Designing an antibody Fv against an AlpA family regulator

A histidine on a helix of the target, an AlpA family transcriptional regulator from Sutterellaceae, faces the starting antibody amid lysine, arginine and tyrosine neighbours. Every structure here is computed, and every effect on binding comes from a model's assessment of the interface, not from measurement.

Target: MDNTTLLMDQAAVAAFMGISVTTFKHRRYSDKTRFPKPVEGLSAKLYWKREDIRKYVDGLGYLTEAAGQQTTTEPKSA

Starting design: VH: QVQLQESGPGLVQPSQSLSITCTVSGFSFTDRIYHWVRQSPGKGLEWLGVIAYDDDTIYNAAFISRLSISKDNSKSQVFFKMNSLQTNDTAIYFCVRLDDDKGALGYWGQGTLVTVSA VL: DVLMTQTPLSLPVSLGDQASISCRSSQTLYKPNIPQYLEWYLQKPGQSPKLLIYKASNRYSGVPDRFSGSGSGTDFTLKISRVEAADLGVYYCFQSHHDPLTFGGGTKLEIK

The prefixes H: and L: mark the antibody's heavy and light chains, numbered sequentially along each; unprefixed residues belong to the target. Each round makes its swaps on the running best, initially the starting design, and is compared with it.

1. What does H:K102Y/L:D99K do? H:K102 has no steady contact, while L:D99 lies against S20 and hydrogen-bonds to the V21 backbone. The pair comes out far behind in the prediction. No reliable pose emerges; lysine cannot accept a hydrogen bond as aspartate does, but either swap could be responsible.

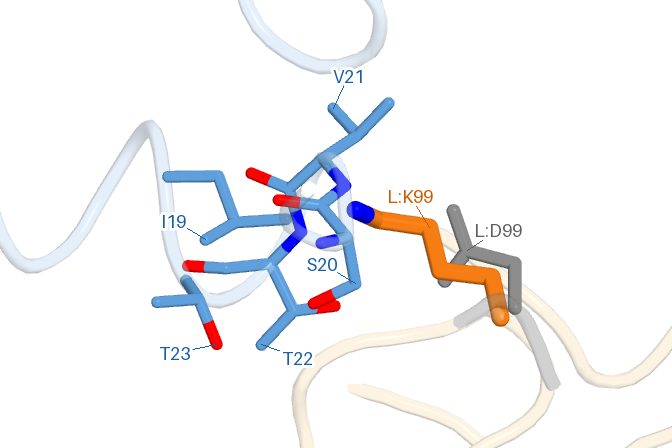
L:D99K, laid onto the earlier design's pose near S20, V21 and T22, with the old side chain gray, the new one orange and the target blue. The close-ups each come from a single predicted structure, whose polar contacts are dashed; the discussion ignores those that don't recur across predictions.

2. How does H:D56Q/L:Y30F fare? H:D56 forms a salt bridge with K25, and L:Y30 touches T73 and E74. This is a much poorer predicted binder. The model cannot place it confidently, perhaps because neutral glutamine gives up the charge pairing, though the lost tyrosine hydroxyl may also count.

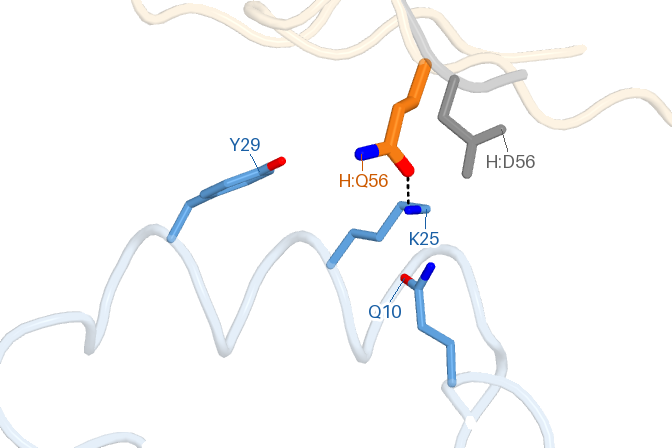
H:D56Q with Q10, K25 and Y29.

3. What follows from L:K31F/L:I34W? L:K31 hydrogen-bonds to the F16 backbone and touches M17 and G18; L:I34 rests on M17 and V57. The pair is predicted to be strongly deleterious. The pose becomes uncertain, possibly because two aromatic rings crowd the loop and the lysine's hydrogen bond is gone.

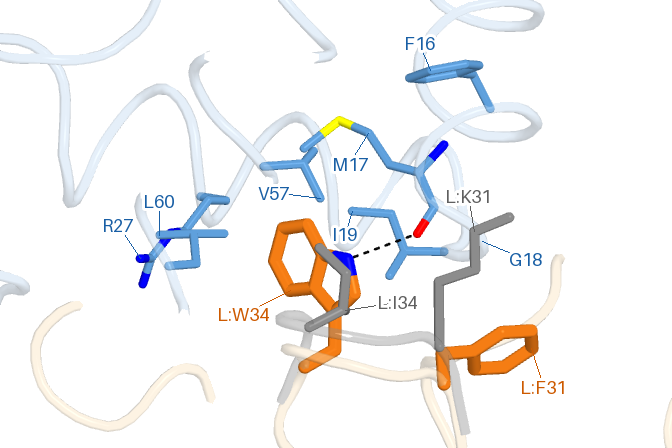
L:K31F/L:I34W with F16, M17, G18 and V57.

4. What about H:D54L/L:Y37T? H:D54 has no steady partner, while L:Y37 touches I19 and T23 and hydrogen-bonds to R27. The variant falls far behind in the prediction. No convincing complex forms; threonine is probably too short to replace the tyrosine's contacts, although the leucine could contribute.

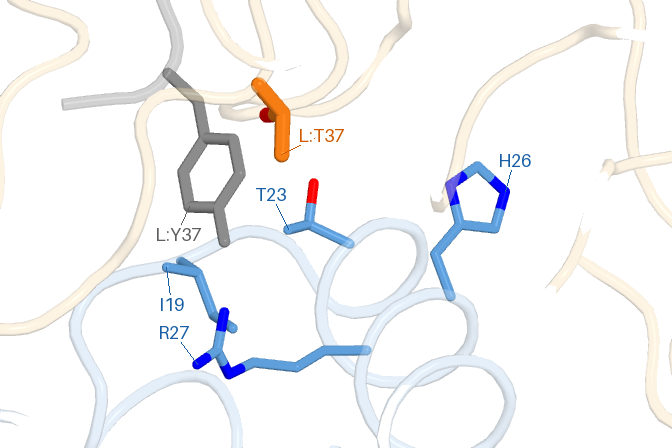
L:Y37T with I19, T23 and R27.

5. What does H:D54Q do alone? The aspartate makes no lasting contact with the target. The swap is predicted to be neutral, and the starting design stays. Glutamine finds no partner either, suggesting that this position needs no charge at this stage.

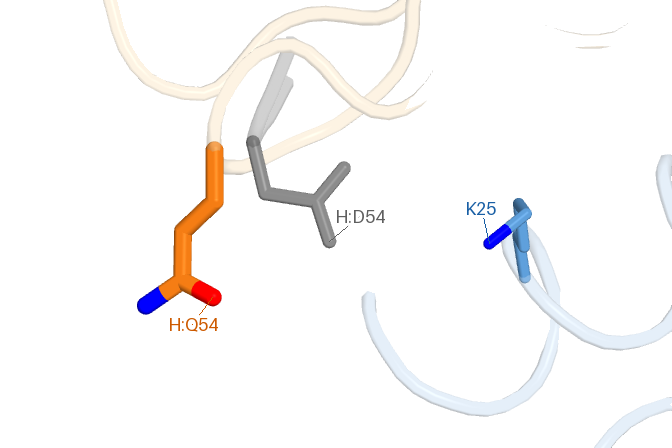
H:D54Q near K25.

6. How does H:D31K/H:G103I compare? H:D31 touches Y29 and hydrogen-bonds to it through its own backbone; H:G103 only grazes H26. The pair comes out ahead in the prediction and becomes the running best. The lysine has no steady contact, but the isoleucine lies across H26, R27 and S30, and the H:D100 backbone bonds to S30. Added packing is a plausible reason, though neither swap is tested alone.

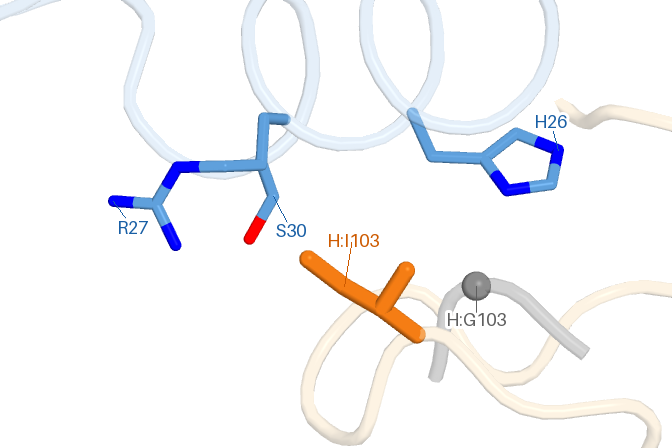
H:G103I with H26, R27 and S30.

7. What happens with H:Y53P? The tyrosine in CDR-H2 leans on Y29. The result is a much better predicted binder and is carried forward. Proline still meets Y29, while H:D56 gains a hydrogen bond to Q10, H:V50 reaches T22 and the H:D100 bond to S30 disappears. A compact, rigid residue may let the loop seat more favorably.

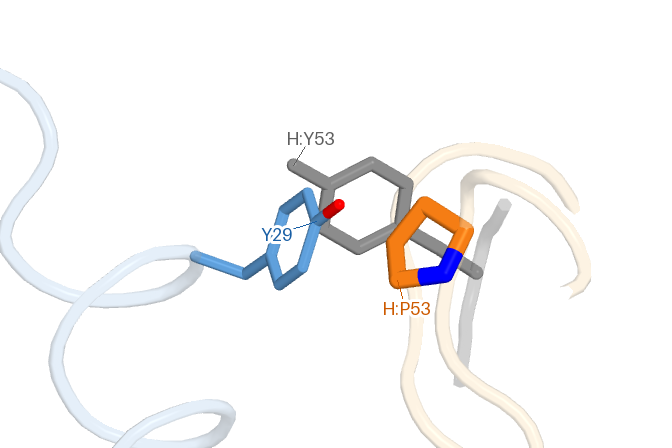
H:Y53P with Y29.

8. What is the effect of L:Y54S/L:S96A? L:Y54, in the framework, has no steady contact; L:S96 bonds to S20 and T23 through its backbone and to T23 through its hydroxyl. The prediction is essentially level, so the running best stays. Alanine keeps both backbone bonds, suggesting that the hydroxyl is dispensable.

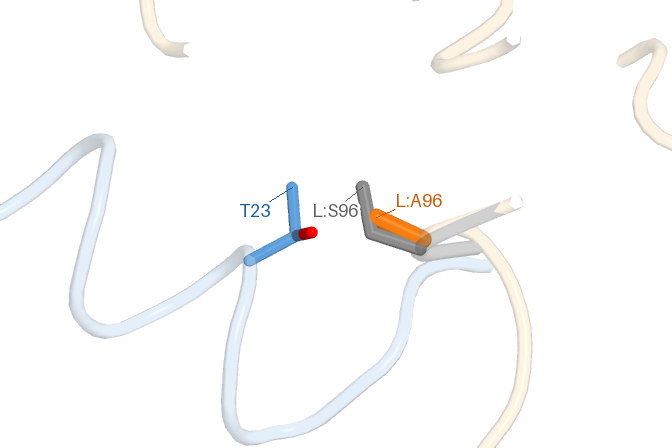
L:S96A with T23.

9. Where does H:P53F/L:N33L lead? H:P53 touches Y29, and L:N33 touches V57 and G61. Together the swaps are predicted to be highly deleterious. Phenylalanine keeps Y29 and leucine meets V57 and D58, but the H:D56 bond to Q10 and the H:V50 contact with T22 vanish. Restoring an aromatic ring may undo round 7, with the leucine's share unknown.

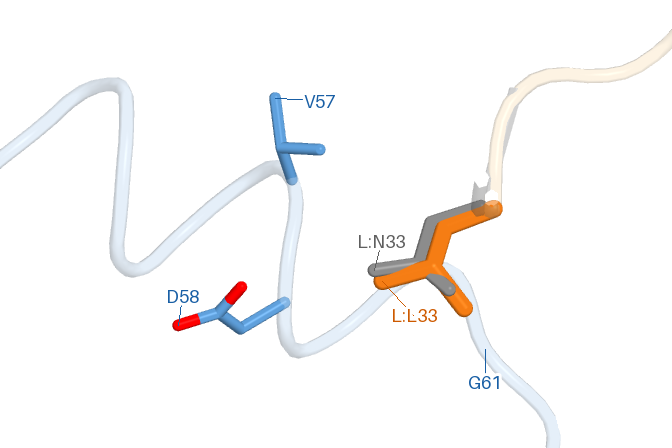
L:N33L with V57, D58 and G61.

10. How does L:D99S perform? The aspartate now touches S20 and hydrogen-bonds to T22 and the V21 backbone. The variant is a poorer predicted binder. Serine merely brushes S20 and makes neither bond, so the carboxylate's reach and ability to accept hydrogen bonds probably matter.

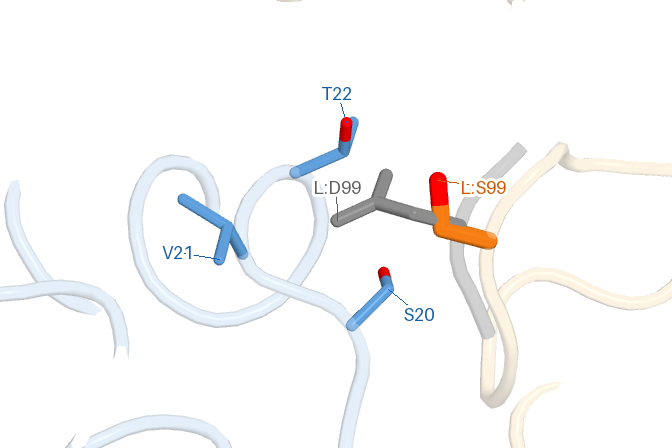
L:D99S with S20, V21 and T22.

11. What comes of L:Q36D/L:L101P? L:Q36 hydrogen-bonds to the T72 backbone, and L:L101 rests on T22. The prediction puts this pair far behind. Aspartate loses contact, while proline still touches T22. The missing bond or a distorted CDR-L3 could explain it.

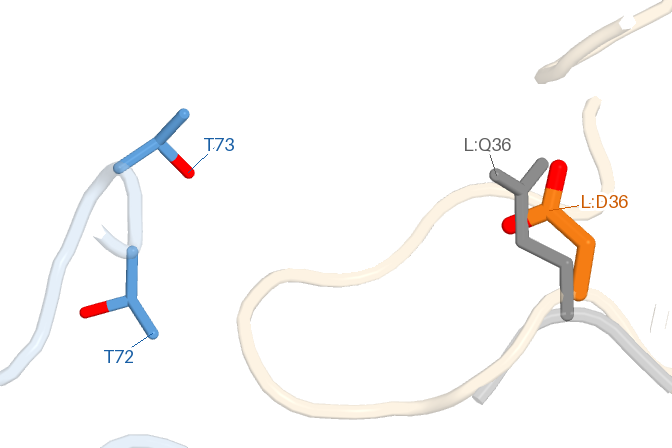
L:Q36D with T72 and T73.

12. What does L:I34L/L:K55Y bring? L:I34 touches V57; L:K55 forms a salt bridge with E74 but sits near the like-charged R27. The pair is predicted to be beneficial and becomes the running best. Leucine keeps V57, tyrosine settles against Y62, and L:N33 gains a backbone-to-backbone bond with Y62. Aromatic packing and relief of repulsion may outweigh the lost bridge, though the swaps are not separated.

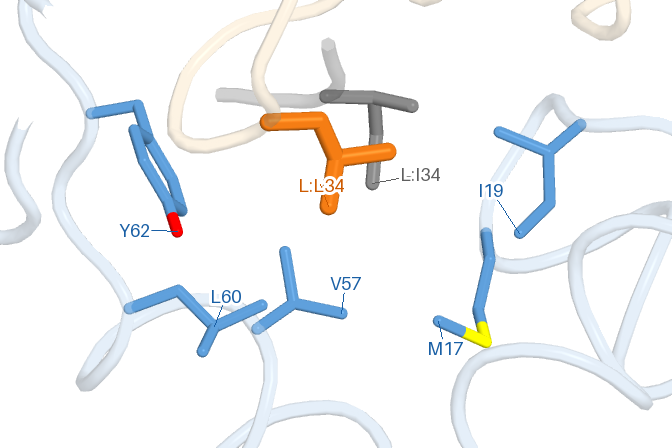
L:I34L with M17, V57 and Y62.

13. How does L:N33R/L:P35M turn out? L:N33 touches V57 and shares that backbone bond with Y62, which L:P35 also contacts. This design is a far poorer predicted binder. Arginine reaches V57, D58 and Y62, but the backbone bond to Y62 goes, methionine only skims Q70, and L:Y55 leaves Y62. The two longer side chains may reshape the loop around that ring.

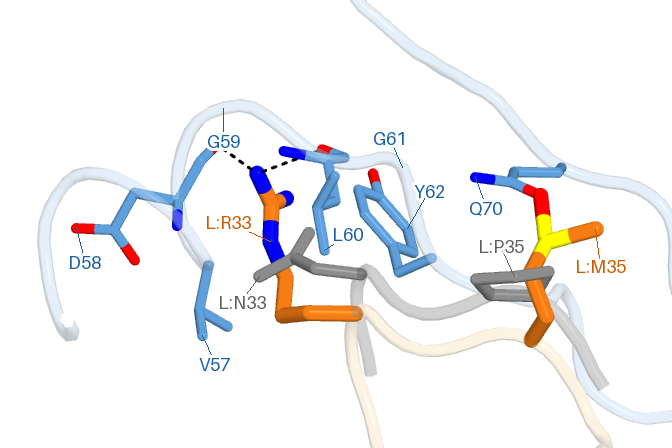
L:N33R/L:P35M with V57, D58, Y62 and Q70.

14. What does H:I33G change? The isoleucine in CDR-H1 nestles against K25, H26 and Y29. The swap comes out far behind in the prediction. Glycine holds none of these contacts, H:D54 switches its salt bridge from R28 to K25, and H:D56 loses Q10. The likely cause is a gap at the centre of the interface.

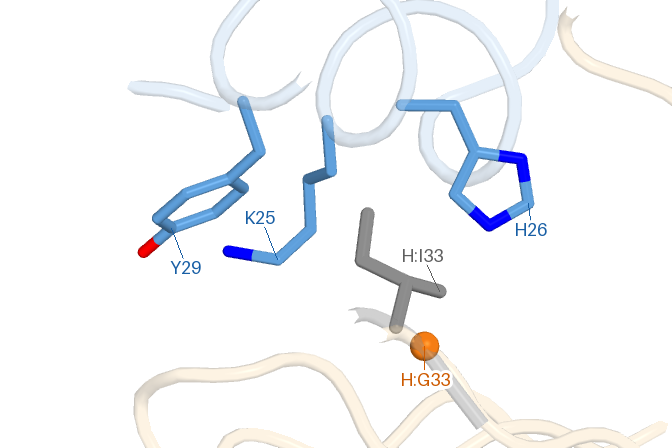
H:I33G with K25, H26 and Y29.

15. How does H:D56E/L:L101G fare? H:D56 bonds to Q10 and both lies along K25 and pairs with its charge; L:L101 touches T22. The combination is predicted to be deleterious. Glutamate keeps both polar links but loses the close fit with K25, and glycine leaves T22. Reduced packing at either site may be the cost.

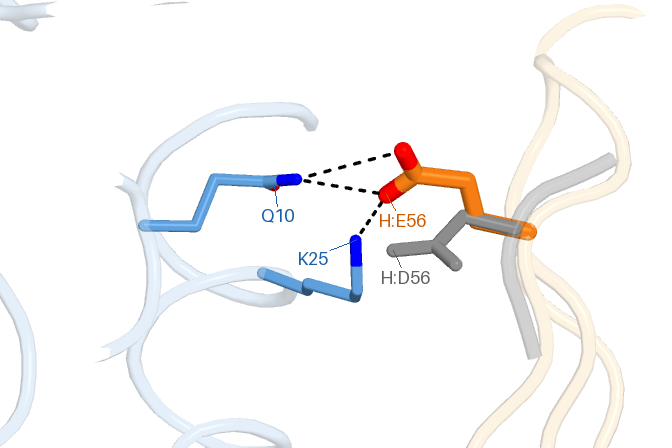
H:D56E with Q10 and K25.

16. What results from H:L98Y/L:H97S? H:L98 touches H26, while L:H97 bonds to the G18 backbone and, through its own backbone, to S20. The variant comes out behind in the prediction. Serine keeps only the S20 bond; tyrosine still meets H26, but H:I103 loses R27 and S30. Crowding by the ring or the missing G18 bond could be responsible.

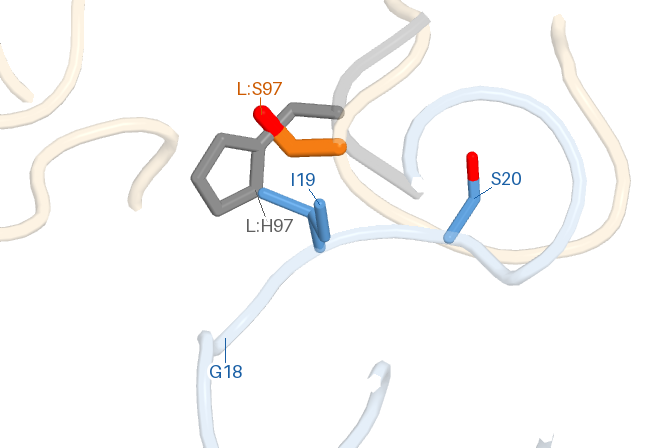
L:H97S with G18, I19 and S20.

The overall best is the round 12 design, carrying H:D31K/H:Y53P/H:G103I and L:I34L/L:K55Y. It is a far better predicted binder than the start, with a confidently modelled interface.

Final design: VH: QVQLQESGPGLVQPSQSLSITCTVSGFSFTKRIYHWVRQSPGKGLEWLGVIAPDDDTIYNAAFISRLSISKDNSKSQVFFKMNSLQTNDTAIYFCVRLDDDKIALGYWGQGTLVTVSA VL: DVLMTQTPLSLPVSLGDQASISCRSSQTLYKPNLPQYLEWYLQKPGQSPKLLIYYASNRYSGVPDRFSGSGSGTDFTLKISRVEAADLGVYYCFQSHHDPLTFGGGTKLEIK

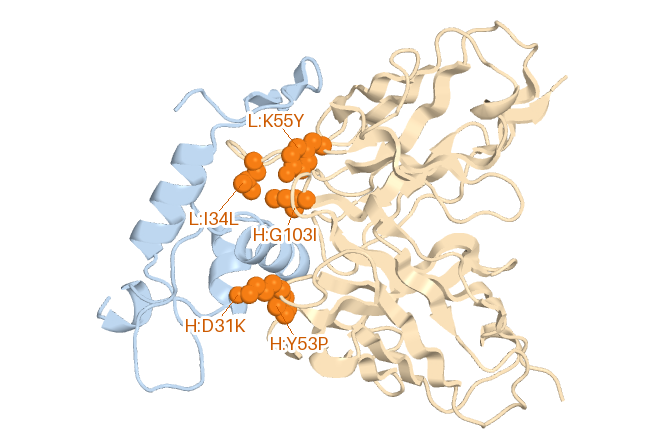
The final complex, with the target pale blue, the binder pale orange and side chains that differ from the start as orange spheres.

The predictions favor aliphatic side chains at H:33, H:98 and H:103 around H26, proline at H:53 beside Y29, and aspartate at H:56 facing K25 and Q10. Along G18 to T23, they favor aspartate at L:99 and keeping L:H97 and L:L101, while L:96 appears to work through its backbone. L:Y37 supplies a hydrogen bond to R27. Around V57 and Y62, the favored arrangement is L:N33, L:L34 and L:P35, with tyrosine at L:55.

The clearest things to avoid, each tested alone, are glycine at H:33, serine at L:99 and tyrosine in place of proline at H:53. With less certainty, since the swaps came in pairs, the predictions also argue against removing the charge at H:56, shortening L:Y37 or L:L101, and adding bulk to CDR-L1.